# Side chains at the interface of a minibinder and a CENP-V/GFA protein

The target was a CENP-V/GFA domain-containing protein from Pseudomonadota.

Target sequence: MAMQPYKGSCHCGAIQFSFEAEPFIHGIRCNCSFCAKRGTMMHLVPGAKFDIKAQEGSLGQYQWGAKTAKHYFCRNCGVTTFSEASKWPGQYIVNLGCVDGVDTFALETKVFDGKNLL

Starting minibinder: GNHYNEPLSPAELERAMAEIQELFAQRKYDEVVDRLRALIERLERGNPGAEDEIRDLRIFLAFVKIMRGFAQQ

Computed backbone of the complex, before any changes:
């Protein structure tokens, strides 16, 4: 399958982002304490063409534990948008619910065992 | 000497990561898994104090296994 462009946003539109990826055939849910509370379906995407456009002051950031990722959310509408993996390998983890054209109810769910890894 | 026990320098680690990144960009997930396992074992043997690097590599390894498919779990 070939790479294609994707666009995404939070609910209110204050945070918009774009990237290139192959079409998604599954989504990932993490069972760590943080992701258990936010309930997102996510996927790792290449960072090379990941672009973020956010209104001033709208991009909230959270880190916890060993700070393996920076988690971003919209300060206006509260929606989790994406996370940036720390130093390796310059990857982003997107909330697929924010990505245009992705039907998270149609995707097979895979589990990332963050409870034991994070 | 016994290079399996020698510490990886920062430059050597950076180069190993660049090679793994290239394989990942090519979607060669089985090779990425093998290289990440070998790199983690090497750091465990030779680099005391590399706990943060090893943790980050284990997280990446887990994600690559997901992208490869869970039929092989």
């Amino acid at each position: 399958m070939a790479m294609q462009p994707y666009k995404g946003s939070c609910h209110c539109g204050a945070i918009q982002f774009s990237f290139e990826a192959e079409p998604f055939i599954h989504g990932i849910r993490c069972n760590c304490s943080f992701c258990a509370k936010r309930g997102t379906m996510m996927h790792l995407v290449p960072g090379a063409k990941f672009d973020i456009k956010a209104q001033e002051g709208s991009l909230g950031q959270y880190q916890w534990g060993a700070k393996t990722a920076k988690h971003y959310f919209c300060r206006n509408c509260g929606v989790t948008t994406f996370s940036e993996a720390s130093k390796w390998p310059g990857q982003y983890i997107v909330n697929l619910g924010c990505v245009d054209g992705v039907d998270t109810f149609a995707l097979e769910t895979k589990v990332f065992d963050g409870k034991n890894l994070l | 000497g016994n290079h399996y026990n020698e510490p990886l320098s920062p430059a050597e680690l950076e180069r190993a990561m660049a090679e793994i990144q290239e394989l990942f960009a090519q979607r060669k997930y089985d090779e990425v898994v093998d290289r990440l396992r070998a790199l983690i074992e090497r750091l465990e043997r030779g680099n005391p104090g590399a706990e943060d690097e090893i943790r980050d590599l284990r997280i990446f390894l887990a994600f690559v296994k997901i992208m490869r498919g869970f039929a092989q779990q």

All structures and effects on binding described here were computational predictions, not measurements.

## Helix 3 and its neighbours around target L44 and W88

The first variant combined M17->S, where binder helix 1 touched target W88, with F63->Y, where helix 3 lay against target I28, L44, I93 and F112. Predicted binding was essentially unchanged, so the starting design remained the parent sequence. S17 made no lasting contact, while Y63 kept target I28 and L44 and hydrogen-bonded to the L44 backbone, possibly offsetting the lost packing.

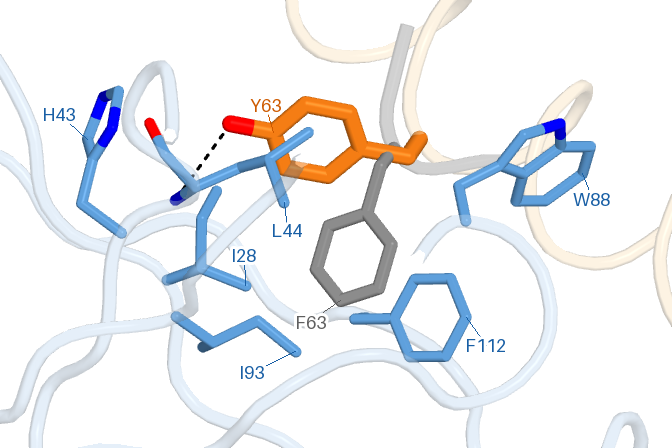
F63->Y beside target I28, L44 and F112, with the old side chain gray, the new one orange and target residues blue. The close-ups each come from a single predicted structure, whose polar contacts are dashed; some don't hold up in repeat predictions, and the text doesn't count them.

Next came R55->W, D56->E and F63->K. Besides the ring at 63, these replaced an arginine resting on target A66 and an aspartate grazing target T68 and W88. The predicted loss was large, and the binder could not be placed reliably. Burying lysine's charge among hydrophobic residues was a plausible cause.

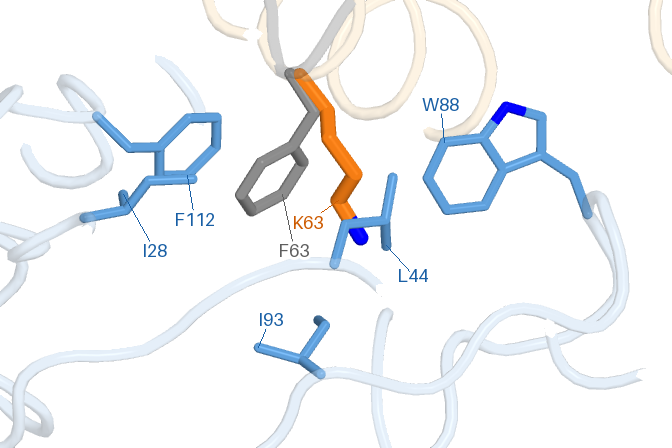
F63->K, laid onto the parent's pose, among target I28, L44, I93 and F112.

F63->K was also tried with R27->M and F60->I. The binder's loop residue R27 had formed a salt bridge with target E22, and F60 had leaned on target W88. This set was expected to hurt binding. No dependable pose emerged, and although the lysine was again suspect, either companion could have contributed.

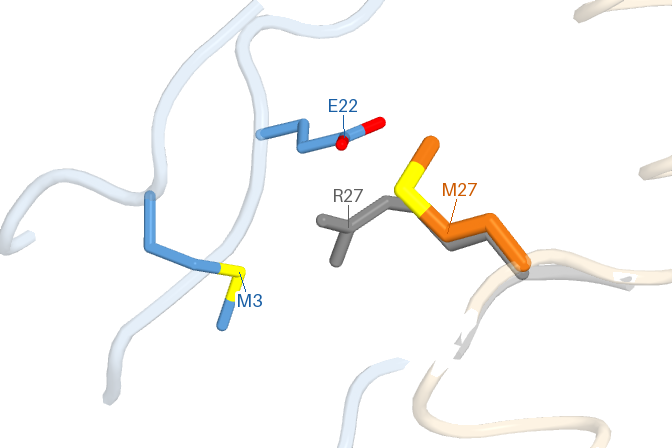
R27->M, laid onto the parent's pose, near target M3 and E22.

L57->V and I59->M changed helix 3 where L57 met target W88 and I59 met target T68, F112 and L118. The variant was predicted to bind more weakly. Its placement was uncertain, but since both swaps kept hydrophobic side chains, shape may have mattered.

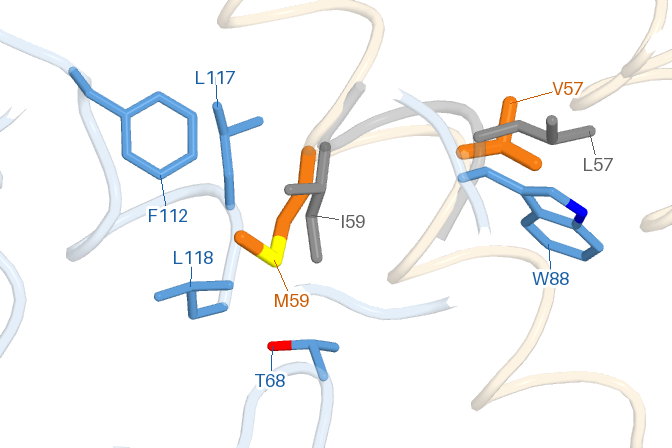
I59->M and L57->V near target T68, W88, F112 and L118.

F24->Y, D56->S and F60->Y each introduced a hydroxyl. F24, on helix 1, had brushed target L44 and Q91, while D56 and F60 bordered target W88. The swaps were predicted to be tolerated, without a gain, and were not kept. S56 touched target W88 and Y60 reached both W88 and P89, but binder M67 left target H43, perhaps evening the balance.

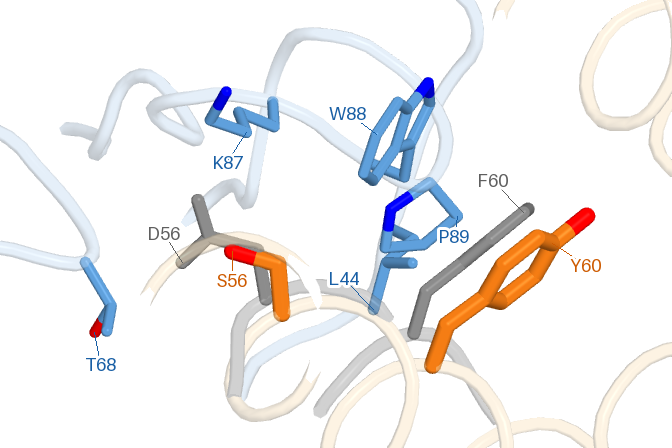
F60->Y and D56->S beside target K87, W88 and P89.

## The end of helix 3 and the target strands

F63->Y returned alongside G69->E and F70->I. F63 sat in the hydrophobic patch around target L44, G69 had no stable partner, and F70 only skimmed target K110. A predicted gain made this the parent sequence. E69 formed a salt bridge with target K110, and I70 settled against target H26 and K110. Since Y63 had brought no evident benefit earlier, the helix end seemed the likelier source, though binder E14 also gained a salt bridge to target K87.

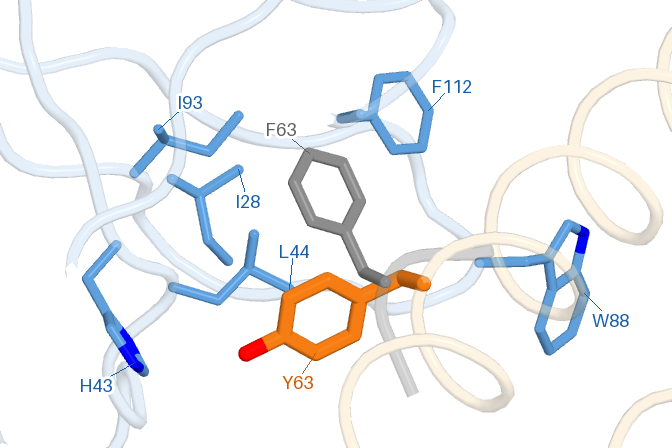
F63->Y among target I28, H43, L44 and F112.

L8->V, A25->F and M67->Y altered a binder loop, helix 1 and helix 3, at positions with no consistent target contact in this parent. Together they were predicted to strengthen binding, and all were carried forward. F25 covered target V45 and P46. Y67 lay against target I28, H43 and L44, hydrogen-bonding to H43 and the L44 backbone. The rings probably filled unused surface, with tyrosine also satisfying polar groups on the strand; V8 stayed out of the interface.

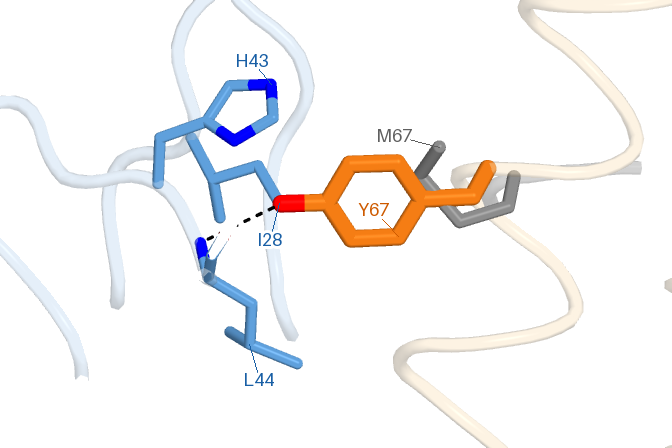
M67->Y beside target I28, H43 and L44.

Y63->F removed the hydroxyl from the ring touching target I28, L44 and F112, while K28->R and E41->A changed binder positions outside the interface. Predicted binding held level, and the parent sequence stayed. F63 touched the same residues, suggesting that the ring mattered more than its hydroxyl.

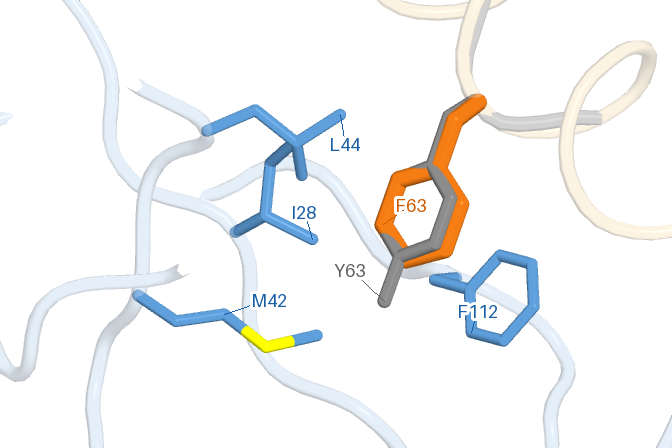
Y63->F among target I28, M42, L44 and F112.

## Around the target's K87 to Q91 segment

I20->M, R55->W and L57->W replaced two binder residues flanking target W88 and the arginine on target A66. The combination was predicted to be severely damaging. M20 lost contact, W57 lay on target K87 instead, and W55 shifted to target L117, bonding to its backbone. Binder M17 also left target W88, so the bulky tryptophans may have disturbed the fit around that ring.

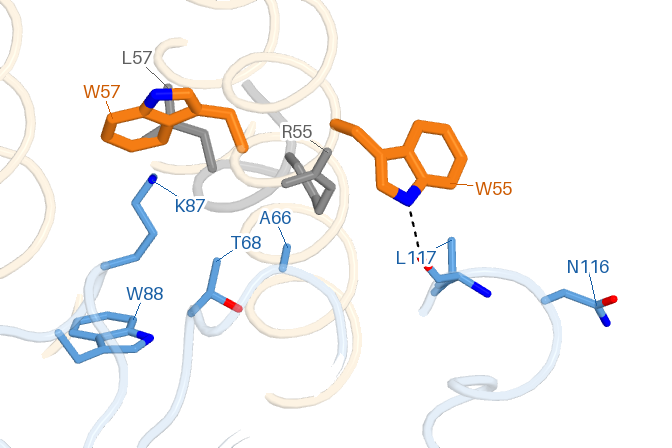
R55->W and L57->W near target A66, K87, W88 and L117.

Another variant carried Q21->S, A38->R and L57->A. Q21, on helix 1, had hydrogen-bonded to target Q91 and the P89 backbone and, like L57, touched target W88; A38, on helix 2, had no partner. The result was predicted to bind more tightly and became the parent sequence. S21 preserved the hydrogen bonds, while R38 and A57 made no regular contact. Binder F25 now reached target L44, and binder D56 gained a backbone hydrogen bond with target W88. Smaller side chains may have let the helices seat better.

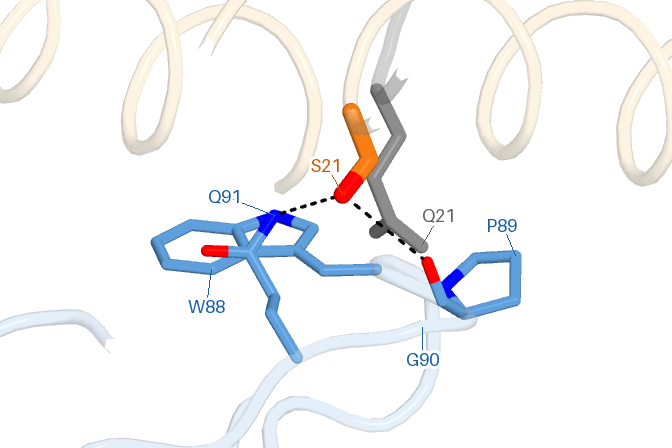
Q21->S beside target W88, P89, G90 and Q91.

F25->L and R55->A trimmed the ring spanning target L44, V45, P46 and Q91 and the arginine touching target A66. The pair was predicted to weaken binding. L25 retained only target P46 and Q91, and A55 no longer reached the target. Either loss of coverage could have been responsible.

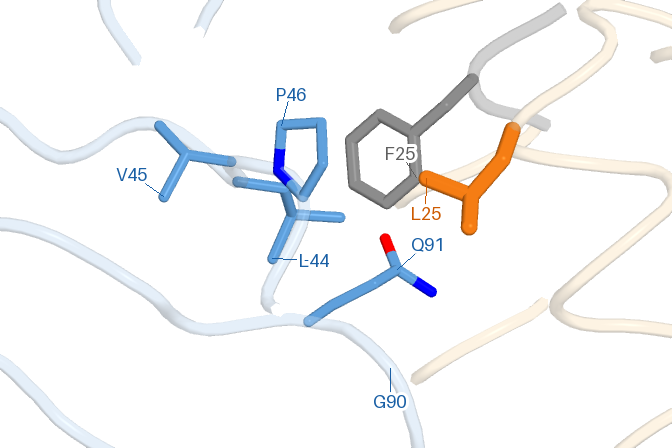
F25->L near target L44, V45, P46 and Q91.

Earlier along helix 1, E14->D and A18->W changed residues that scarcely reached target P89. These swaps were expected to help, and both entered the parent sequence. W18 lay over target P89 and G90, whereas D14 had no persistent contact. Proline and glycine offer a good resting surface for a flat ring, making tryptophan the likelier contributor, although it was not tested alone.

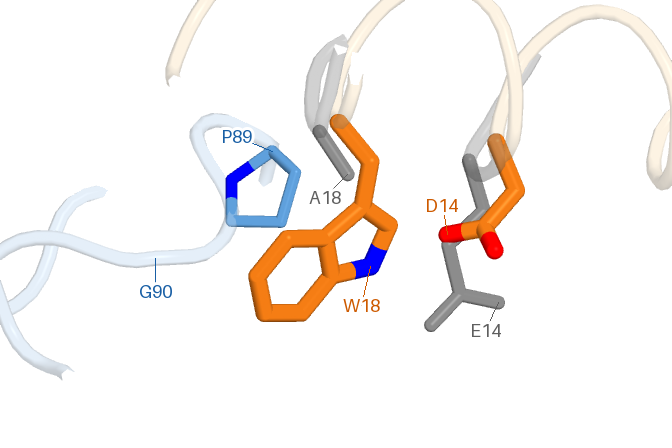
A18->W and E14->D by target P89 and G90.

## The hydrophobic face and its charged rim

F25->S removed the ring over target L44, V45, P46 and Q91, and E69->Y replaced a glutamate by now only marginally touching target K110. Binding was predicted to weaken sharply. S25 hydrogen-bonded to target Q91 but gave up the packing, and Y69 remained peripheral. As with leucine at 25, uncovering the nonpolar patch was the probable cost.

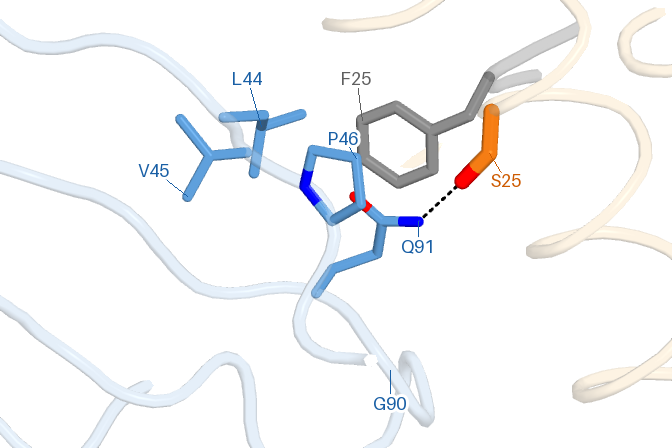
F25->S near target L44, V45, P46 and Q91.

R55->E, I59->T and I70->L ran along helix 3. R55 had touched target A66; I59, target T68, W88, F112 and L118; and I70, target I25, H26 and K110. A large predicted loss followed. E55 disengaged, T59 lost target T68 and F112, and L70 lost target I25. A smaller, polar threonine likely suited its hydrophobic surroundings poorly, though every variant that replaced R55 also fared worse.

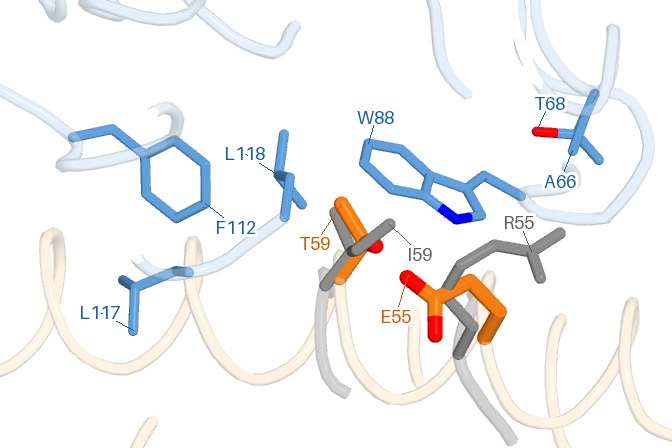
I59->T and R55->E near target A66, T68, W88, F112 and L118.

In the variant with F60->I, I66->V and E69->L, the old phenylalanine had met target L44, W88 and Q91, and the isoleucine target I28, K110 and F112, with the glutamate at the edge of K110. These swaps were expected to hurt. I60 held only target W88, V66 only target F112, and L69 nothing consistently. The shorter side chains at 60 and 66 apparently could not bridge their former partners.

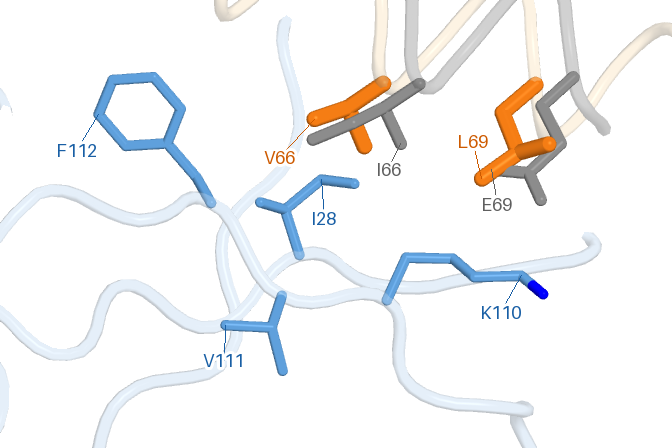
I66->V and E69->L beside target I28, K110 and F112.

F24->G, R27->Q and E69->K removed a ring on target L44, took away the charge paired with target E22, and reversed the charge near target K110. Much weaker binding was predicted, with no trustworthy pose to explain it. Glycine may have loosened helix 1, and both charge changes could have been unfavorable.

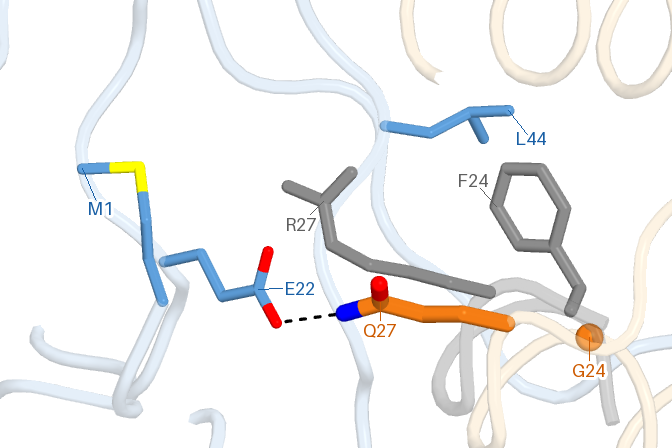
R27->Q and F24->G near target M1, E22 and L44.

## The whole interface

The best design was the parent sequence established by E14->D and A18->W. It also carried L8->V, Q21->S, A25->F, A38->R, L57->A, F63->Y, M67->Y, G69->E and F70->I. Its interface was confidently modelled, and it was predicted to bind far more tightly than the start.

Final sequence: GNHYNEPVSPAELDRAMWEISELFFQRKYDEVVDRLRRLIERLERGNPGAEDEIRDARIFLAYVKIYREIAQQ

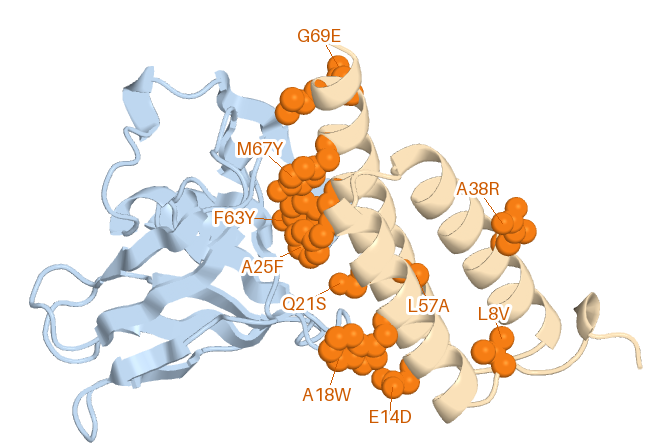
The final complex, with the target pale blue, the binder pale orange and side chains that differ from the start as orange spheres.

The predictions favored a broad, aromatic-rich face on binder helices 1 and 3, although grouped swaps left each position's share an inference. On helix 1, they favored tryptophan at 18 over target P89 and G90, a small hydrogen-bonding residue at 21, and phenylalanines at 24 and 25 by target L44 to P46. On helix 3, they favored isoleucines at 59, 66 and 70, phenylalanine or tyrosine at 60 and 63, and tyrosine at 67 to bond with target H43 and the L44 backbone. Alanine sufficed at 57, and the arginines at 27 and 55 seemed worth retaining.

They argued against lysine at binder position 63, tryptophans at 55 and 57, and shrinking the hydrophobic side chains at 24, 25, 59, 60 or 66.